The target is a DUF3158 domain-containing protein from Pasteurellaceae.

Target sequence: MESELILDNMYRDLAIHTPLNIVFKQFFSELKSVDECEQLQLSLYQVREHLIQQHQAIVDKLKSHDVTKALGFRLIQDKASSSGGHFLRWRTTLGLKKQPKGGLIWKALIDDSNISIAAKKRVTQMEKERLVLNMQMSVLNSMLKQLSEVIEKQIDIEQEYNRQTVN

Starting nanobody, numbered sequentially along the chain: EVQLLESGGGEVQPGGSLRLSCAASGFTFSLHLMHWYRQAPGKQREWVSTISSKGFTAYASSVKGRFTISRDNAKNTLYLQMSSLRAEDTAVYYCAKTGRLEGTPVYGMYWGQGTLVTVKP

Computed backbone of the complex, before any changes:
């Protein structure tokens, strides 16, 4: 079983250094207070930030990858401006005057009749893995966004209640 | 408006220590999580540490045991005590807060201007 992007023991490493194994269960539990929501948010930040570092390591590993060097493309880690998450995107190394085509570069490589079947198989596997890695980042971003909104609203509610009921 | 103003950066020898500060205003500091991030030359901004409103902390594995995040809610100030500094800790350090962007329904990050930490090779 051979992966092209995913690092050896990547998810075991994530589980050892973050609360990966418990955050989903905690997200779907009785979150009775702002404090409990904040503790979960802290745990989700740990998971996402460690995954971002692992994605950077994938990009670094791929720089020396013989298939991508030979075919003139590379992977970058691109920050989404509003979410704080980072997504893996394709960029071509062809000509500096042409704009990168993002995620469509792999499709152009598959369609090239001059590229060997073995190289196409490796590029296809890379794209499948990139999609899963980006899905995982997107889910974490969504969980953090929703939780942050709940926390802010709970703070507002508590402040309003205290202002009207506490001497 | 949210404002985050970092200070305390500078040059230091390997193994040395620095204390970073972040003065916060424009929100109720004591109710919110606060973060430190850093950006080394040629690299993406990376998370360093987070402290909750109640003082619970989390650290990136690369700094755990060497860096300590703290807060003083009376002074609206976030701190990062850095020790056992290494060349790879050289970066611009940013104070950050997640929250609703003013005047929008959109969530995002509020960033300070950053403070440069240089650990001599």
């Amino acid at each position: 079983m051979e992966s092209e992007l995913i690092l050896d023991n990547m998810y075991r490493d994530l589980a050892i250094h973050t609360p990966l194994n418990i955050v989903f269960k905690q997200f779907f539990s009785e979150l009775k207070s702002v404090d409990e929501c904040e503790q979960l948010q802290l745990s989700l930040y740990q998971v996402r930030e460690h995954l971002i570092q692992q994605h950077q390591a994938i990009v670094d590993k791929l720089k020396s990858h013989d298939v991508t060097k030979a075919l003139g493309f590379r992977l970058i880690q691109d920050k989404a401006s509003s979410s704080g998450g980072h997504f893996l995107r394709w960029r071509t190394t062809l000509g500096l005057k042409k704009q990168p085509k993002g995620g469509l570069i792999w499709k152009a490589l598959i369609d090239d009749s001059n590229i060997s079947i073995a190289a196409k198989k490796r590029v296809t596997q890379m794209e499948k893995e990139r999609l899963v890695l980006n899905m995982q980042m997107s889910v974490l971003n969504s969980m953090l966004k929703q939780l942050s909104e709940v926390i802010e609203k709970q703070i507002d509610i508590e402040q309003e209640y205290n202002r009207q009921t506490v001497n | 408006e949210v404002q985050l103003l970092e200070s305390g950066g500078g040059e230091v020898q390997p193994g040395g220590s620095l204390r970073l500060s972040c003065a916060a205003s424009g929100f109720t500091f004591s109710l919110h999580l606060m973060h430190w991030y850093r950006q080394a030359p040629g690299k993406q901004r990376e998370w360093v540490s987070t402290i909750s409103s109640k003082g619970f902390t989390a650290y990136a594995s690369s700094v755990k045991g060497r860096f300590t995040i703290s807060r003083d809610n009376a002074k609206n100030t976030l701190y990062l005590q850095m020790s056992s500094l290494r060349a790879e800790d050289t970066a611009v350090y940013y104070c950050a807060k997640t929250g609703r962007l003013e005047g929008t329904p959109v969530y995002g990050m509020y960033w300070g201007q950053g403070t440069l930490v240089t650990v001599k090779p």

All structures and outcomes here are computed rather than measured, with each effect judged by comparing predicted interfaces.

## Trial 1: Phe56→Gly

With Phe56→Gly in the binder's CDR2, predicted binding is far stronger than in the starting design. The start has no reliable placement on the target, whereas the variant docks with Gly56 just grazing target Leu42. This suggests that the loop benefits from losing the bulky ring or gaining glycine's backbone freedom. The variant becomes the current lead.

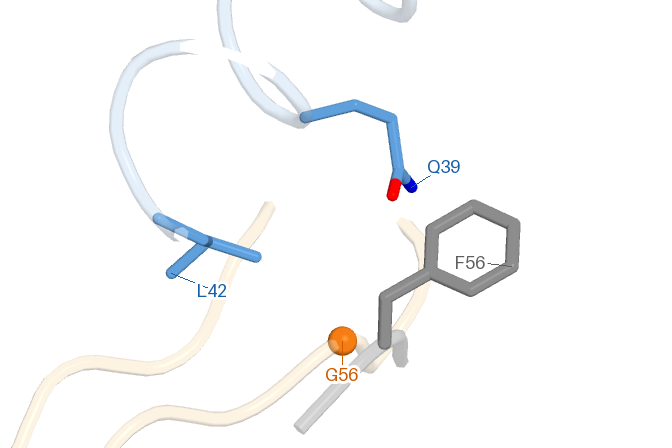
Phe56→Gly beside target Gln39 and Leu42, with the old side chain in gray, the new residue in orange and target residues in blue. Each close-up shows one of several predicted models, with close polar atoms joined by dashes; some don't hold up in repeat predictions, and the text doesn't count them.

## Trial 2: Leu31→Arg and Leu33→Ala

Following Leu31→Arg and Leu33→Ala in CDR1, the nanobody is expected to bind more tightly than the current lead. Leu31 rests against target Ile155 and Gln159, while Arg31 only skims these and nearby residues. Leu33 sits against target Glu38 and Ile151, while Ala33 lightly meets Glu38, Gln41 and Glu152. Looser contacts do not readily explain the gain, and this trial alone cannot assign it to either substitution. Both are carried forward.

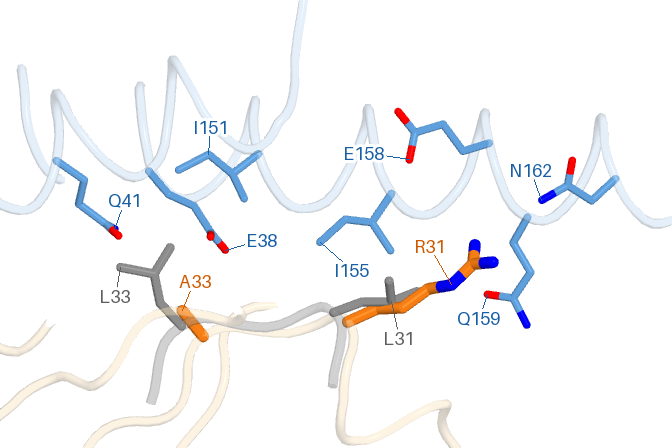
Leu31→Arg and Leu33→Ala amid target residues including Glu38, Ile151, Ile155 and Gln159.

## Trial 3: His32→Tyr

The His32→Tyr variant falls far short of the current lead in predicted binding. His32, in CDR1, forms a hydrogen bond with target Glu152 and lies against Ile155. With tyrosine, no dependable complex emerges, perhaps because the longer side chain cannot fit while keeping that bond. Histidine stays.

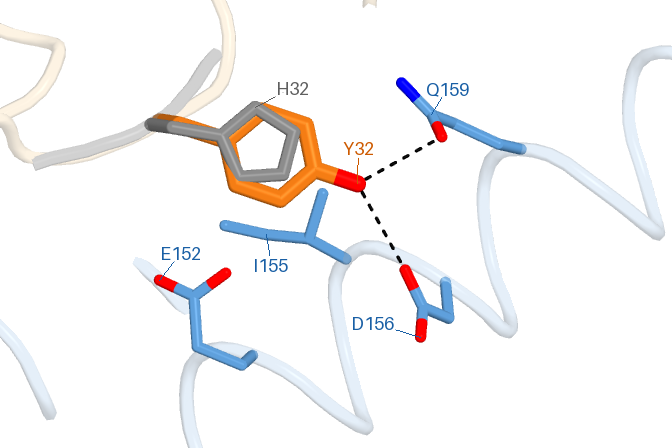
His32→Tyr with target Glu152, Ile155, Asp156 and Gln159.

## Trial 4: Ala33→Asn

Ala33→Asn in CDR1 leaves computed affinity lower than the current lead's. Where alanine makes only light contact, asparagine presses against target Glu38 and hydrogen-bonds to Gln41. However, the backbone of binder Ser53 loses its hydrogen bond to target Glu38, so the new contacts may come at the cost of a more useful one. Alanine is kept.

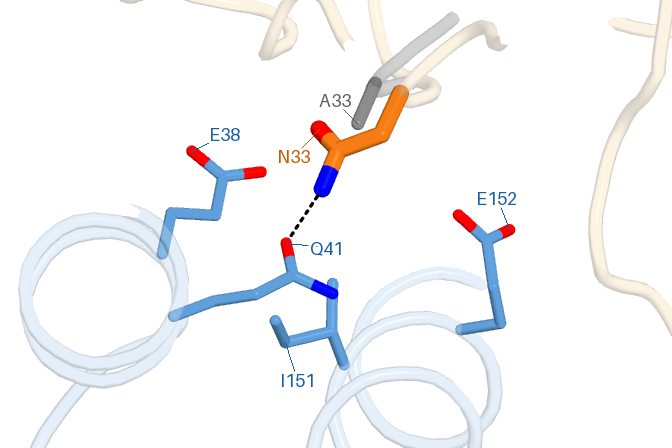
Ala33→Asn near target Glu38, Gln41, Ile151 and Glu152.

## Trial 5: Arg31→Leu

For Arg31→Leu in CDR1, the predicted change in binding is an increase. Arginine's glancing contacts give way to leucine's close fit against target Ile155 and Gln159, plausibly because a compact hydrocarbon suits the isoleucine better than a long, charged chain does.

This variant becomes the current lead. It differs from the trial 1 design only by Leu33→Ala, which isolates that substitution as beneficial.

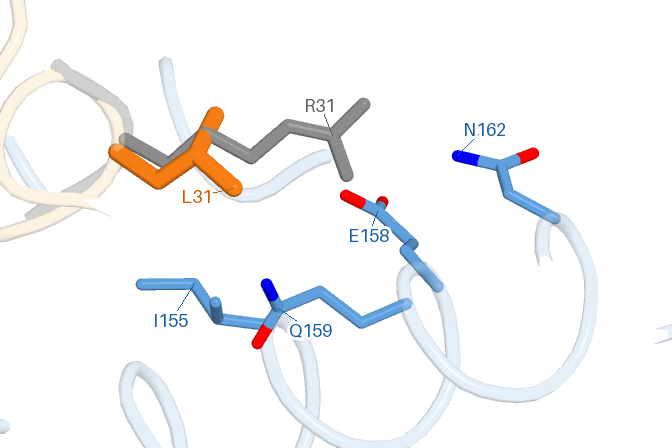
Arg31→Leu facing target Ile155, Glu158, Gln159 and Asn162.

## Trial 6: His32→Thr

Should His32→Thr be adopted, the target is expected to be held far more weakly. The short threonine hardly reaches target Glu152, giving up histidine's hydrogen bond there and its packing against Ile155. Contacts also change beyond CDR1: binder Lys54 settles against target Asp35, for example, while binder Tyr107 loses its packing with target Asp156. His32 may therefore help seat the whole nanobody, and it is retained.

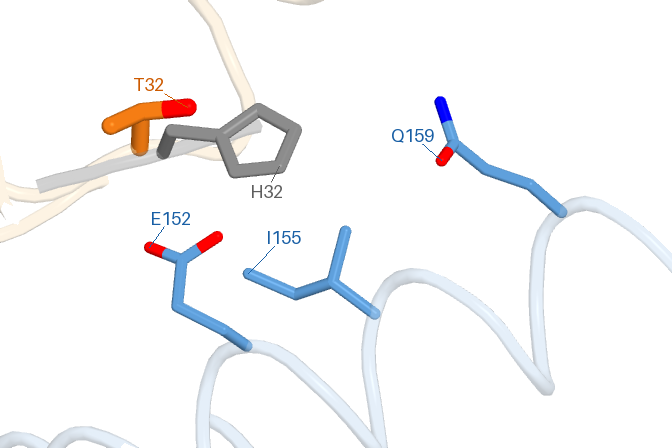
His32→Thr alongside target Glu152, Ile155 and Gln159.

## Trial 7: Lys54→Asn and Tyr107→Asn

In the variant with Lys54→Asn in CDR2 and Tyr107→Asn in CDR3, modelled binding is much weaker than in the current lead. Lys54 only brushes target Asp35 and Glu38, but Tyr107 lies across target Glu149, Glu152, Lys153 and Asp156, hydrogen-bonding to the last. The variant cannot be placed with confidence. Loss of the ring is the likelier cause, although the pairing leaves this unproven. Neither substitution is kept.

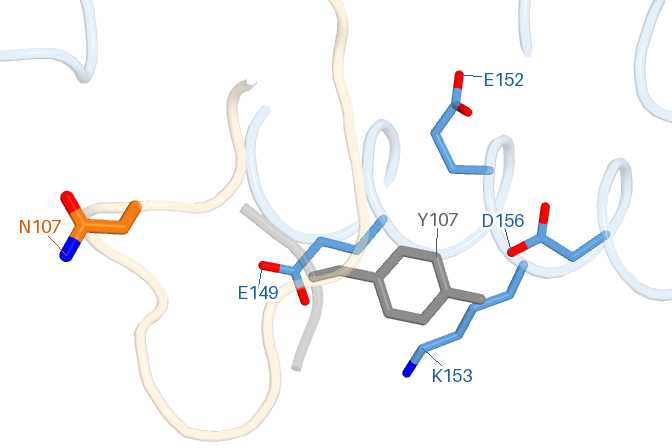
Tyr107→Asn, overlaid on the earlier design's pose, with target Glu149, Glu152, Lys153 and Asp156.

## Trial 8: Gly56→Phe and Thr57→Val

After Gly56→Phe and Thr57→Val in CDR2, the nanobody is predicted to bind far less tightly. Phe56 makes fuller contact with target Leu42 than glycine does, while position 57 grazes that leucine as either threonine or valine. These contacts do not explain the loss, though trial 1 points to phenylalanine as the liability. The current lead stands.

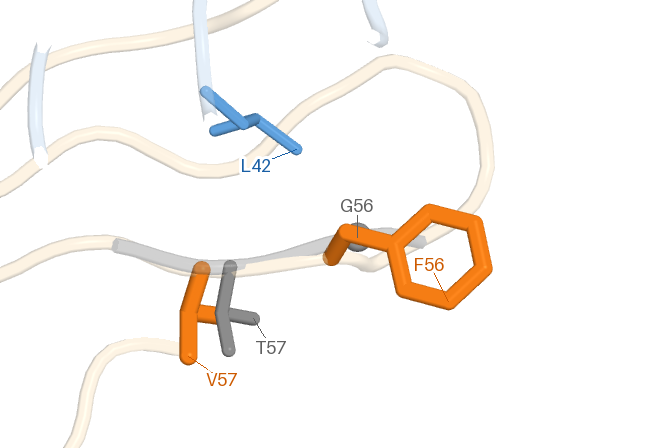
Gly56→Phe and Thr57→Val next to target Leu42.

## Trial 9: Tyr59→Lys

The Tyr59→Lys variant roughly matches the current lead in computed binding. At this CDR2 position, both side chains make only marginal contact with target Glu49. Lysine offers an opposite charge but forms no salt bridge, probably because it sits too far out. Tyrosine remains.

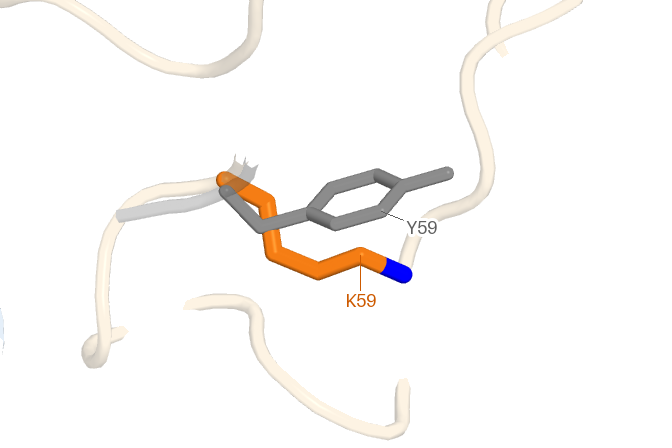
Tyr59→Lys, with no target residue near enough to be drawn.

## Trial 10: Tyr59→His

Tyr59→His leaves predicted affinity about where it was. Histidine, like tyrosine, scarcely meets target Glu49. The similar results for tyrosine, lysine and histidine suggest that this side chain contributes little to recognition. The current lead is unchanged.

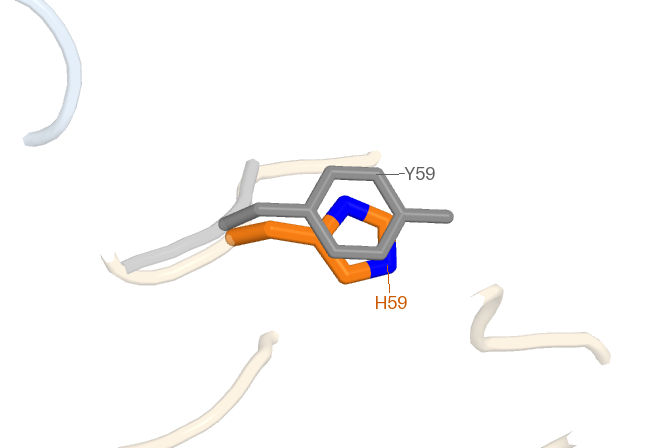
Tyr59→His, with no target residue within drawing range.

## Trial 11: Ser52→Lys and Gly56→Phe

For Ser52→Lys with Gly56→Phe, both in CDR2, the computed effect on binding is a large decrease. In the current lead, Ser52 nestles against target Glu38 and Gly56 skirts Leu42. The variant finds no convincing binding position. Lysine could in principle pair with the glutamate, but the added bulk may crowd the loop. Since phenylalanine is already disfavored at position 56, lysine's own effect is unknown. Both are set aside.

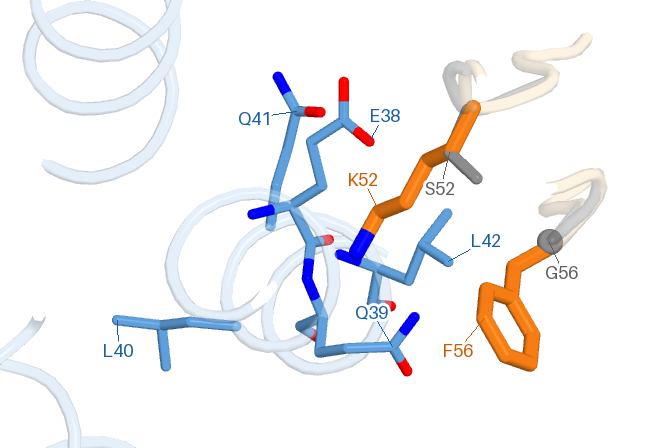
Ser52→Lys and Gly56→Phe, overlaid on the earlier design's pose, with target Glu38 through Leu42.

## Trial 12: Tyr107→Asp

If Tyr107→Asp is adopted, the predicted hold on the target is far weaker. Tyrosine supplies broad packing along a target helix and a hydrogen bond to its Asp156, whereas the aspartate variant has no reliable docking. It probably suffers both from losing the ring and from bringing negative charge toward target Glu149, Glu152 and Asp156. This single substitution shows that the CDR3 position matters in its own right, and Tyr107 stays.

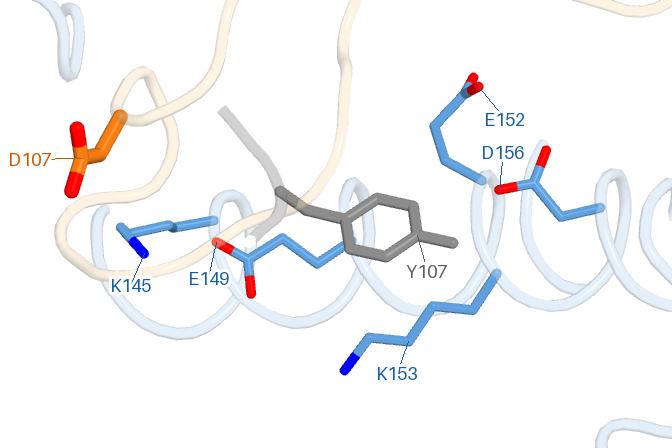
Tyr107→Asp, overlaid on the earlier design's pose, with target Lys145, Glu149, Glu152, Lys153 and Asp156.

## Trial 13: His32→Tyr beside Leu31

In the His32→Tyr variant, now with leucine at binder position 31, modelled binding is far weaker than in the current lead. Histidine fits against target Glu152 and Ile155 and hydrogen-bonds to the glutamate, while tyrosine again leaves the placement uncertain. The penalty in trial 3 thus appears not to depend on the neighboring arginine. Histidine is kept.

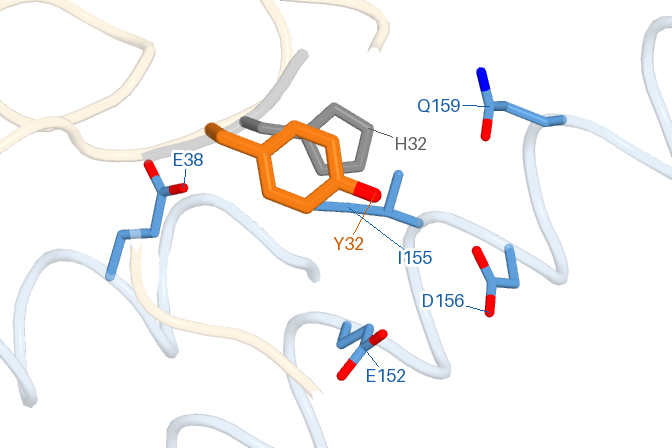
His32→Tyr among target Glu38, Glu152, Ile155, Asp156 and Gln159.

## Trial 14: Leu31→Ile and Lys54→Arg

Following Leu31→Ile in CDR1 and Lys54→Arg in CDR2, the nanobody is expected to bind much less tightly. Ile31 keeps leucine's contact with target Ile155 but not with Gln159. Arg54 replaces lysine's faint contacts with salt bridges to target Asp35 and Glu158, packing against Val34 and Glu38, and a backbone hydrogen bond to Glu38.

The nanobody also shifts. Its Tyr37 gains a hydrogen bond to target Glu49, but its Thr28 loses one to target Gln159 and its His32 no longer rests on target Ile155. The disturbance to CDR1 may outweigh the new pairings, though neither substitution can be blamed alone. Neither is carried forward.

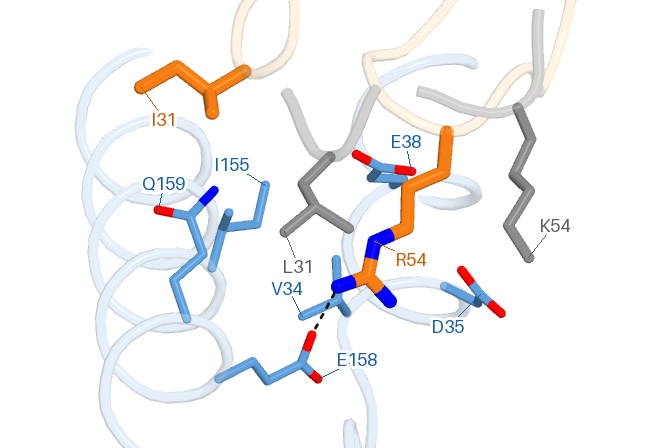
Leu31→Ile and Lys54→Arg with target Val34, Asp35, Glu38, Ile155, Glu158 and Gln159.

## Trial 15: His32→Arg and Lys54→Ser

The variant with His32→Arg and Lys54→Ser greatly underperforms the current lead in predicted binding. Like histidine, Arg32 lies against target Ile155. It also forms salt bridges with target Glu152 and Asp156, and hydrogen bonds to Gln159 and the Glu152 backbone. Ser54, like lysine, stays at the fringe near target Asp35 and Glu38. These apparently favorable contacts do not account for the result, and the two effects cannot be separated. The current lead stands.

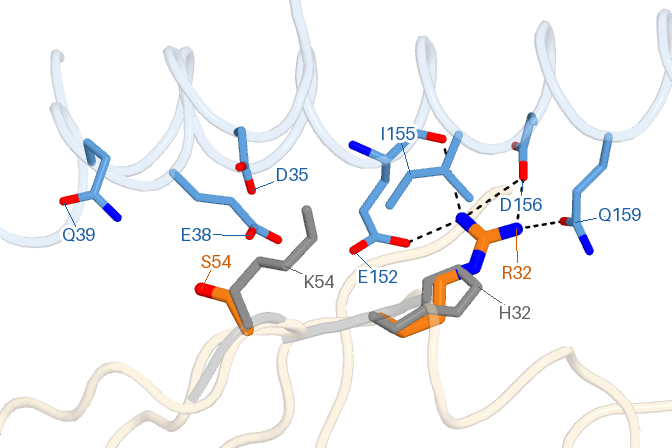
His32→Arg and Lys54→Ser with target residues including Asp35, Glu38, Glu152, Ile155 and Asp156.

## Trial 16: Gly99→Tyr

Gly99→Tyr in CDR3 leaves computed affinity far lower. Glycine only just reaches target Glu152, and the tyrosine variant yields no trustworthy complex. There may be no room for a ring, or the loop may need a backbone shape that glycine allows. Gly99 is retained.

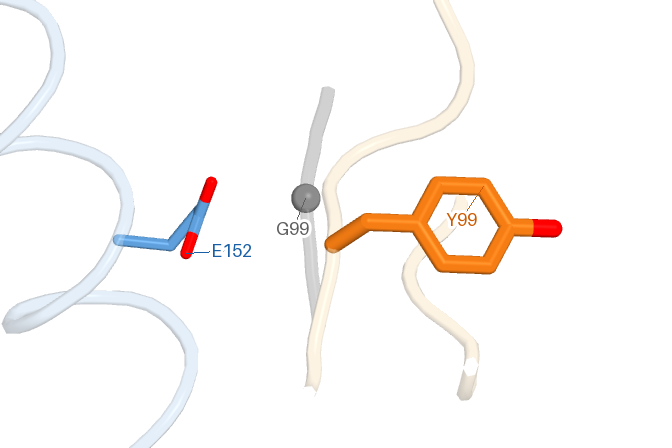
Gly99→Tyr beside target Glu152.

## What the target wants from a binder

The best design overall is that of trial 5, which carries Leu33→Ala and Phe56→Gly. Its predicted binding is far stronger than the start's, and its interface is modelled with moderate confidence.

Final sequence: EVQLLESGGGEVQPGGSLRLSCAASGFTFSLHAMHWYRQAPGKQREWVSTISSKGGTAYASSVKGRFTISRDNAKNTLYLQMSSLRAEDTAVYYCAKTGRLEGTPVYGMYWGQGTLVTVKP

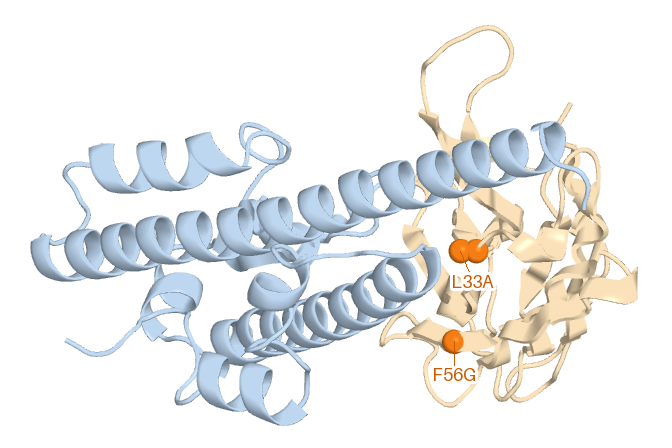
The final complex, with the target in pale blue, the binder in pale orange and the Leu33→Ala and Phe56→Gly sites as orange spheres.

Against the acidic helical face that includes target Glu152, Ile155 and Asp156, the predictions favor leucine at binder position 31 for nonpolar packing, with histidine at 32 and tyrosine at 107 as rings that both pack and hydrogen-bond. Binder Lys97 adds a salt bridge to target Glu152, and binder Thr28 a hydrogen bond to target Gln159, though neither is varied here.

Near target Glu38 and Leu42, the predictions favor small binder residues: Ala33 and Gly56, alongside Ser52 and Ser53, which engage the glutamate. Further modelled contacts, untested by substitution, place binder Trp47, Thr50 and Ala58 around target Tyr45, and the binder's framework Tyr37, Gln44 and Glu46 against the target loop from Lys79 to Ser82. Binder position 59 tolerates both replacements tried.

The predictions argue against larger residues at binder positions 33, 56 and 99, arginine at 31, and replacing His32 or Tyr107. They also caution against choosing a variant for its extra salt bridges, since on this acidic surface a good fit appears to matter more than added charge pairing.